The target is an archaeal M67 family peptidase.

Target sequence: MRVSGKLVKKMVEHAREKAEEEEVCGIILGKNNRALMVMRATNTSENPEYIYSMSARDIIRASDTAEELGYEVIGFYHSHPCGSPVPSGIDVARATWDGAYYIILNLKGNIKAWRWQENKKRFSEEKLIIE

Starting nanobody, numbered sequentially along its chain: QVQLVESGGGLVQAGGSLRLSCAASGALISGLLATWFRQAPGKEREFVAAVFGGTGGTTYLPSVKGRFTISRDNAKNTVYLQMSSLKPEDTAVYYCGGISQSRSGAFGLKRYWGQGTQVTVSS

The two are predicted to dock like this:
């Protein structure tokens, strides 16, 4: 996955605004394996310190924006404020979009990209190229 | 090719009920994020309701929550919007929509729209 340093900065800034209080989440727009834009989403989880949940309205808004710009929704991001940029058991249990990119980051700016493999029920690490 | 066709619109008096249907073809609704939108004359298209394919979770426009119910029947490949306690401000063209993932190599979400069905609520 290819992502600009500017977009990485936007995701890190989003995570730092909530600090250790909650996981943040958002939607990645782009073409193929290239991220071109990120959109913040609201974490609607009842336990946002440990879990994220993204609303259908945020996904709909991102899909409409992608259509307007000639992009696609290619993936999602979320933060582990007090953890590593590695999928949790909850991330595995909740993943639904086969082949989507997932970026996971922490407050230190550690960041990794993953792909969800529905047939294997696991995330595989993707090379993240920051450009 | 995914097609969405709405039906069930019409004229109803305030306080009445209608059920809208959205028949899908070319894709299974179980693989869609199914939605309803509406557009009143001179206004922008407004989100009404959504149901997730995988989780079954629902989301509603606050002004319709408790009055409208989105549901789906996977056997009929159909999404429904049950509308009750209808008000004149609910008058609009109602559009069925869908979001599904690409099945080809690169992941992506695709947006689909029906042609709409008119709902008119008289006082």
């Amino acid at each position: 996955m290819r992502v600009s340093g500017k977009l990485v900065k936007k995701m890190v800034e989003h995570a730092r605004e909530k600090a250790e209080e909650e996981e943040v989440c958002g939607i990645i727009l782009g073409k193929n394996n290239r991220a071109l834009m990120v959109m913040r989403a609201t974490n609607t989880s009842e336990n946002p310190e440990y879990i994220y949940s993204m609303s259908a309205r945020d996904i709909i808004r991102a899909s409409d924006t992608a259509e307007e710009l000639g992009y696609e929704v290619i993936g999602f991001y979320h933060s582990h404020p007090c953890g590593s940029p590695v999928p949790s058991g909850i991330d595995v249990a909740r993943a639904t979009w086969d082949g989507a990119y997932y970026i996971i980051l922490n407050l230190k700016g550690n960041i990794k990209a993953w792909r969800w493999q529905e047939n294997k029920k696991r995330f595989s690490e993707e090379k993240l190229i920051i450009e | 090719q995914v097609q969405l066709v709405e039906s069930g619109g019409g004229l109803v008096q305030a306080g009445g009920s209608l059920r809208l249907s959205c028949a899908a073809s070319g894709a299974l609704i179980s693989g869609l994020l199914a939605t309803w939108f509406r557009q009143a004359p001179g206004k922008e298209r407004e989100f009404v309701a959504a149901v997730f394919g995988g989780t079954g979770g629902t989301t509603y426009l606050p002004s319709v929550k408790g009055r409208f119910t989105i549901s789906r029947d996977n056997a009929k490949n159909t999404v429904y919007l049950q509308m009750s306690s209808l008000k004149p401000e609910d008058t609009a063209v109602y559009y069925c929509g869908g979001i599904s993932q690409s099945r080809s190599g690169a992941f992506g979400l695709k947006r689909y729209w029906g042609q709409g069905t008119q709902v008119t609520v008289s006082s």

All structures here are predictions, and each outcome is computed from them rather than measured.

The first mutant combines F52H, G105A and R111Y, and is computed to be unfavorable. In CDR2, Phe52 rests on the target's helical Ala56 and Ile59, whereas the more polar histidine finds no lasting partner. In CDR3, Arg111 trades its salt bridge to target Asp64 for tyrosine packing on Ile60, and position 105 stays out of contact. The nanobody also shifts, losing some packing on target Arg57 and Ile60 while gaining hydrogen bonds to Thr96 and Asp98. No single swap can be blamed, and the starting sequence remains the working design.

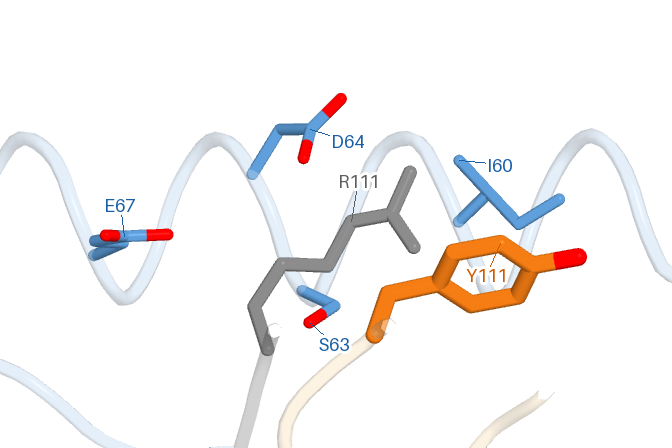
R111Y, with the old side chain in gray, the new one in orange and target Ile60, Ser63, Asp64 and Glu67 in blue. These views use one predicted model apiece and draw its polar contacts as dashes; the description keeps to bonds found in a majority of the models.

With S100A, the modelled interface is essentially unchanged. Neither serine nor alanine at this CDR3 position holds a steady contact, which suggests that the hydroxyl is dispensable. Nearby, binder Ser102 gains a hydrogen bond to target Glu72 without evident benefit, and the swap is not kept.

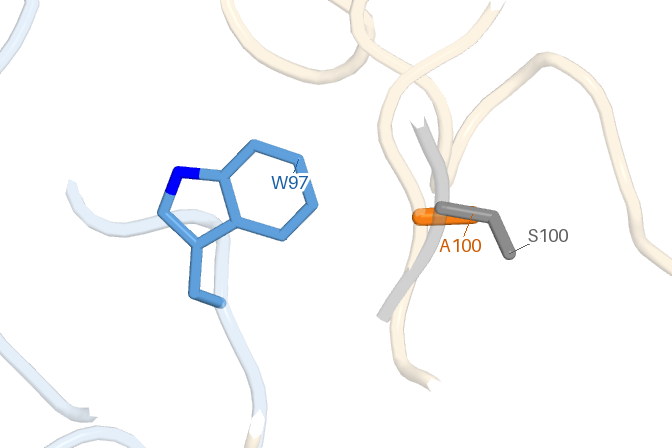
S100A, shown with target Trp97.

Under L33G, F52L and R111N together, the modelled interface deteriorates sharply. The nanobody can no longer be placed reliably, so its new contacts are unknown. Glycine removes the CDR1 side chain that lay against target Ala56 and Ile59, leucine reshapes its neighbor on that patch, and asparagine lacks the charge that paired with target Asp64. The combined loss of nonpolar surface and charge pairing is a plausible cause, and all three swaps are dropped.

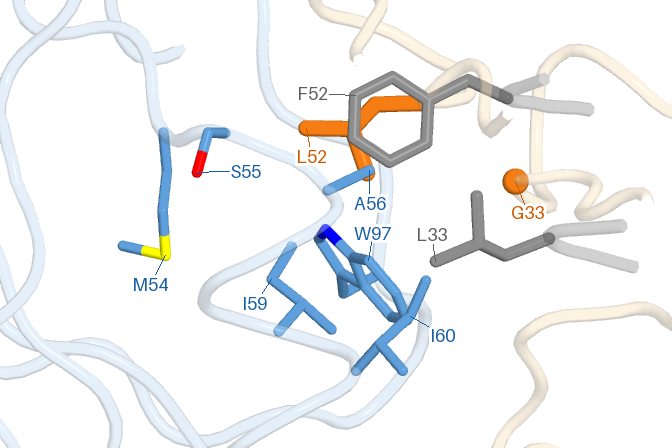
F52L and L33G, shown with target Ala56, Ile59, Ile60 and Trp97.

F52M alone is computed to be favorable. Methionine covers the same target residues as phenylalanine, Ala56 and Ile59, so the contacts do not account for the gain. One possibility is that a flexible, unbranched nonpolar chain follows this helical surface better than a rigid ring does. Met52 enters the working design.

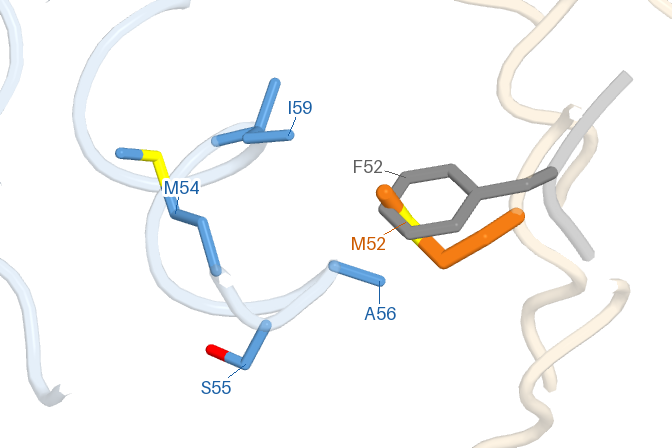
F52M, shown with target Met54, Ser55, Ala56 and Ile59.

The next mutant carries G31K, Q101S and F107Y, and the modelled interface improves. In CDR1, Gly31 only grazes target Trp97, but lysine reaches Glu118 of the target to form a salt bridge. In CDR3, Ser101 preserves glutamine's packing on target Trp97 and Asp98 and its hydrogen bond to the Asp98 backbone. The ring at binder position 107 moves from target Ile74, Trp97, Gly99 and Ala100 to target Asn32, Asn33, Tyr101 and Arg115. Elsewhere, binder Ile99 meets target Trp97, and binder Arg111 pairs with target Glu67. The credit cannot be divided among the swaps, and all three are carried forward.

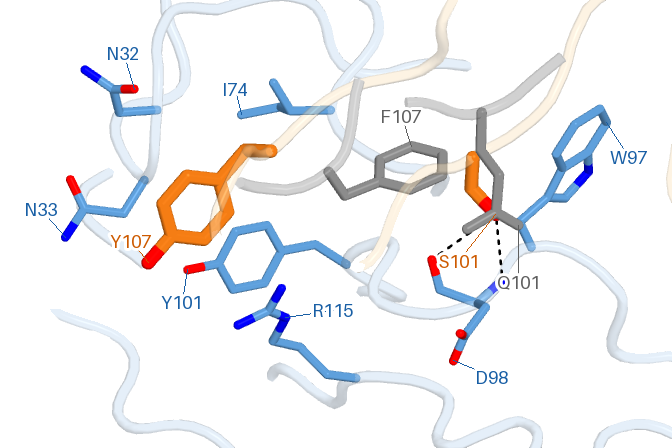
F107Y and Q101S, shown with target Asn32, Trp97, Asp98, Tyr101 and Arg115.

Combining M52F, R103D and Y107F is computed to be roughly neutral. Phe52 adds target Ser55 to the patch that methionine covered, and Phe107 keeps the partners of tyrosine. CDR3 position 103 has no stable contact with either charge, while the salt bridge from binder Lys31 to target Glu118 disappears. Opposing effects may cancel here, and the working design stays as it is.

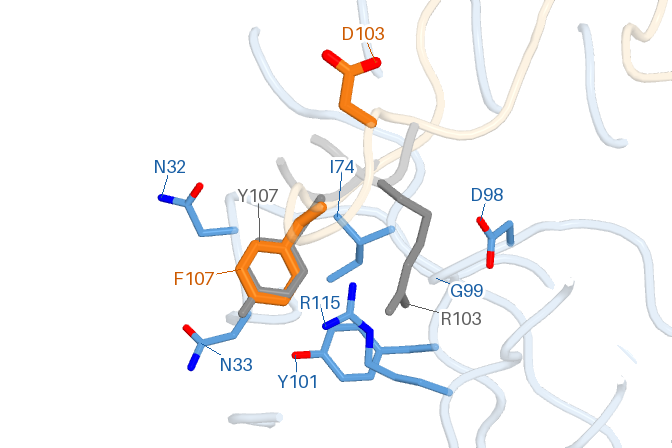
Y107F and R103D, shown with target Asn32, Asn33, Asp98, Tyr101 and Arg115.

When Y107F is made by itself, the modelled interface improves. Phenylalanine stays against target Arg115 but gives up target Asn32, Asn33 and Tyr101, so added contact is not the explanation. The tyrosine hydroxyl appears unnecessary, and the accompanying swaps may have masked the benefit of removing it in the previous mutant. The working design returns to Phe107.

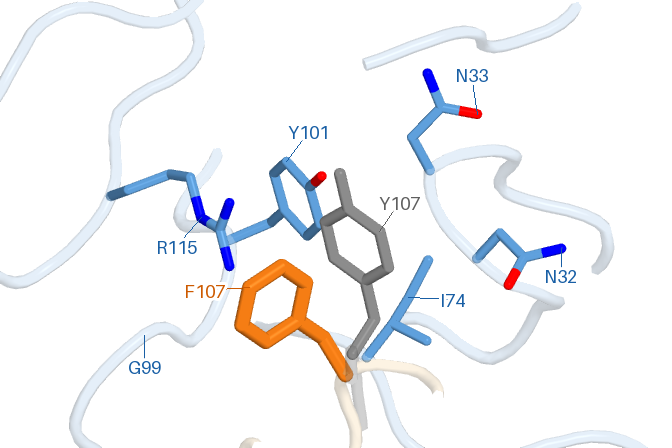
Y107F, shown with target Asn32, Asn33, Tyr101 and Arg115.

A mutant with L33S, S101H and F107D is computed to be strongly unfavorable. Binder Leu33 lies against target Ala56, Ile59 and Trp97, whereas the small, polar serine merely brushes Trp97. Asp107 loses the ring's contact with target Arg115 and brings a negative charge close to target Glu72. His101 forms hydrogen bonds with target Thr96 and, through its backbone, Asp98. Lost packing and charge repulsion probably outweigh these and other new contacts, and the mutant is set aside.

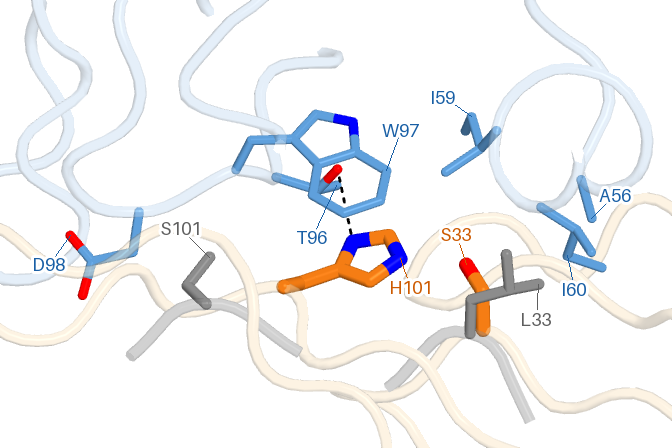
S101H and L33S, shown with target Ala56, Ile59, Thr96, Trp97 and Asp98.

The modelled interface deteriorates with A106L in CDR3. Alanine and leucine both make only glancing contact with target Asn32, so the contacts leave this result unexplained. The larger side chain finds no new packing, and Ala106 is retained.

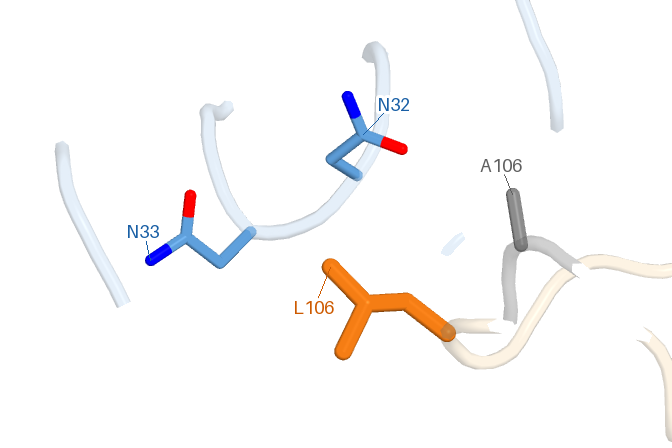
A106L, shown with target Asn32 and Asn33.

S101T is computed to be unfavorable. Threonine sits against target Trp97 and Asp98 but lacks serine's hydrogen bond to the Asp98 backbone, and binder Lys110 loses its salt bridge to target Glu72. Since the longer glutamine also made that hydrogen bond, size alone is an unlikely cause. Branching next to the backbone may instead misdirect the hydroxyl. Ser101 stays.

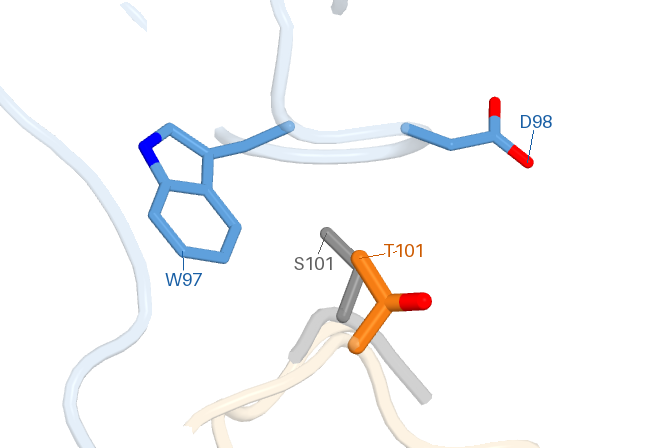
S101T, shown with target Trp97 and Asp98.

With G108D, the modelled interface deteriorates. Gly108 of CDR3 lies lightly along the target strand formed by Glu72, Val73 and Ile74. Aspartate gains a hydrogen bond to the backbone of target Val73 but presses against the similarly charged Glu72. The backbone pairing of binder Leu109 with target Val73 is lost, as are the links from binder Ile99 and Ser101 to target Trp97 and Asp98. Either charge or bulk could be responsible, and the swap is discarded.

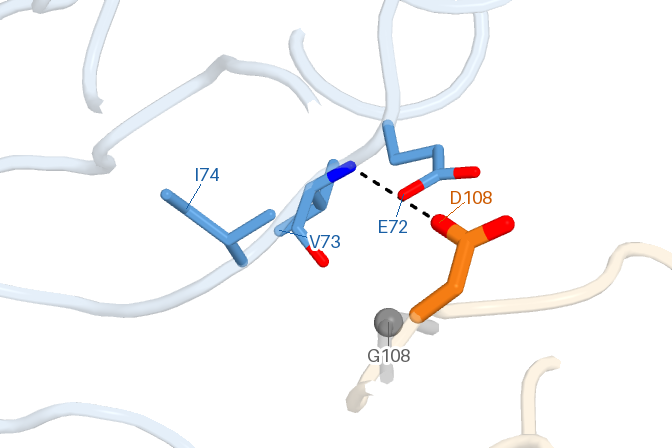
G108D, shown with target Glu72, Val73 and Ile74.

G108I, at the same position, is also computed to be unfavorable. Isoleucine leans on target Glu72, which loses its salt bridge with binder Lys110. Once more, binder Ile99 leaves target Trp97 and binder Ser101 loses its hydrogen bond. Because an acidic and a nonpolar side chain cause similar disruption, the loop probably needs the small size or backbone freedom of glycine, which is kept.

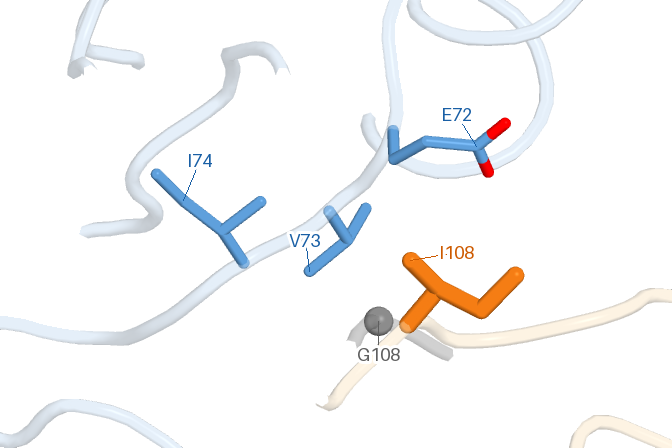
G108I, shown with target Glu72, Val73 and Ile74.

The CDR2 swap G53M makes the modelled interface deteriorate. Glycine scarcely reaches target Thr96, while methionine settles against both Thr96 and Trp97. The salt bridge from binder Lys110 to target Glu72 is lost, however, suggesting that extra bulk here disturbs the fit elsewhere. The working design keeps Gly53.

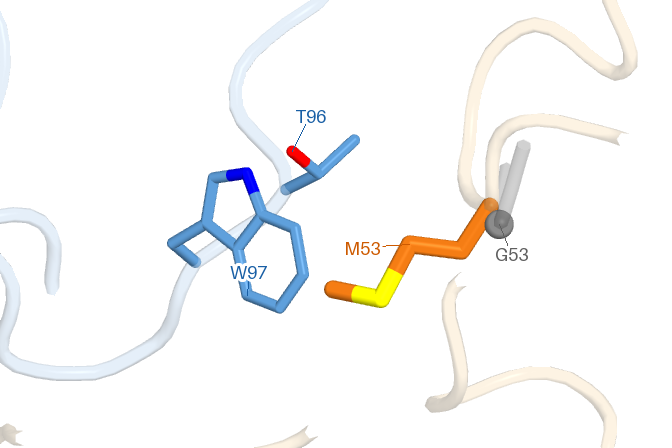
G53M, shown with target Thr96 and Trp97.

For S100F, the computed effect is unfavorable. Serine skims target Trp97, and phenylalanine finds no stable partner. Binder Ile99 loses target Trp97 and binder Ser101 loses its hydrogen bond to target Asp98, although binder Arg103 and Phe107 pick up target Glu72 and Trp97, respectively. Given that alanine was tolerated earlier, the large ring probably rearranges the loop, and it is not adopted.

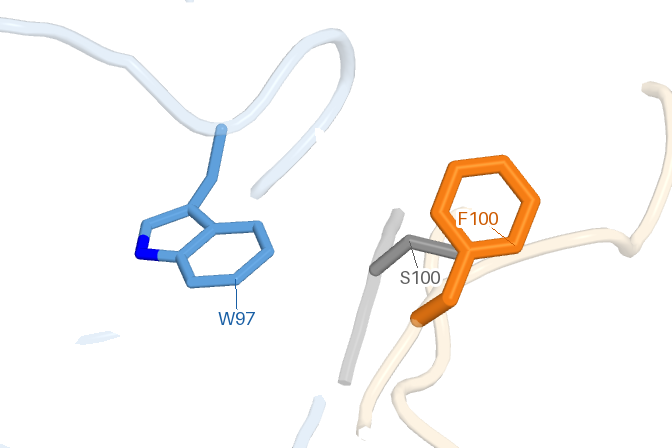
S100F, shown with target Trp97.

L33Y, M52R and S101K are made together, and the modelled interface deteriorates severely. Tyr33 keeps target Ala56 and Ile59 but not Trp97. Arg52 abandons the nonpolar patch that methionine covered and only brushes target Met54. Lys101 retains the hydrogen bond to target Asp98 and adds a salt bridge to it, yet binder Lys31 and Lys110 lose theirs. A charged residue likely suits position 52 poorly, though this mutant does not isolate it. None of the swaps is kept.

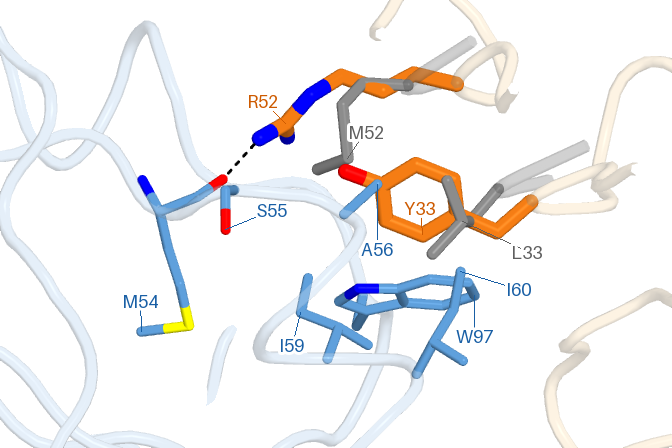
L33Y and M52R, shown with target Met54, Ala56, Ile59 and Trp97.

I99V in CDR3 is computed to be unfavorable. Isoleucine spans target Ile60 and Trp97, whereas valine, one carbon smaller, makes only faint contact with target Ile59, Ser63 and Trp97. The hydrogen bond from binder Ser101 and the salt bridge from binder Lys110 also disappear. The reach of isoleucine thus seems to help seat the loop, and Ile99 remains.

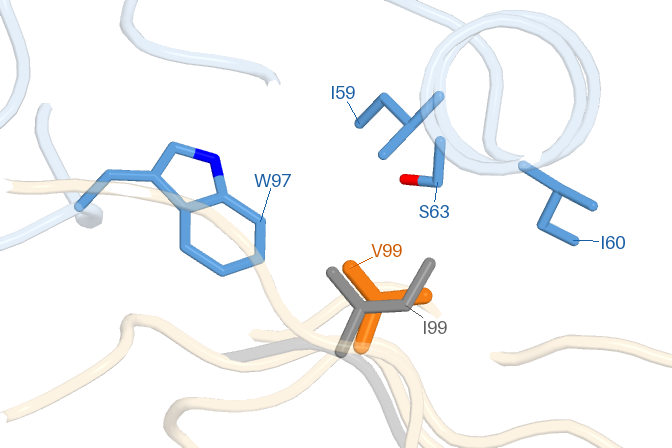
I99V, shown with target Ile59, Ile60, Ser63 and Trp97.

The best design overall carries G31K, F52M and Q101S. Its interface is confidently modelled and is computed to be far more favorable than that of the starting nanobody.

Final sequence: QVQLVESGGGLVQAGGSLRLSCAASGALISKLLATWFRQAPGKEREFVAAVMGGTGGTTYLPSVKGRFTISRDNAKNTVYLQMSSLKPEDTAVYYCGGISSSRSGAFGLKRYWGQGTQVTVSS

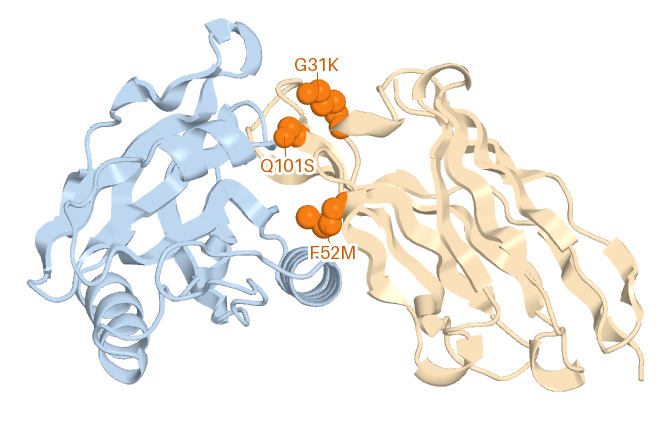
The final complex, with the target in pale blue, the binder in pale orange and side chains that differ from the start as orange spheres.

The predictions favor a binder that covers the target helix at Ala56, Arg57, Ile59 and Ile60 with a largely nonpolar surface. Binder Leu33, Met52 and Ile99 supply it, together with Thr35, Phe37, Phe47 and Thr59. Methionine is preferred to phenylalanine at position 52, and isoleucine to valine at position 99. Target Trp97 offers further nonpolar contact to binder Leu33, Ile99 and Leu109, and phenylalanine is preferred to tyrosine at binder position 107, against target Arg115.

Around this core, the favored design makes hydrogen bonds to the target backbone, from the unbranched Ser101 to target Asp98 and from the Leu109 backbone to target Val73. Positive side chains meet the acidic surface: binder Lys31, Arg103, Lys110 and Arg111 pair with target Glu118, Asp98, Glu72 and Asp64, respectively, although none of these binder residues is varied alone.

The predictions disfavor added bulk at binder positions 53, 100, 106 and 108, and threonine at 101. With less certainty, because the swaps come in groups, they also disfavor shrinking Leu33, placing polar or charged residues at 52, and introducing an acid at 107 near target Glu72. New contacts generally bring no predicted benefit when they come at the cost of existing packing, hydrogen bonds or salt bridges.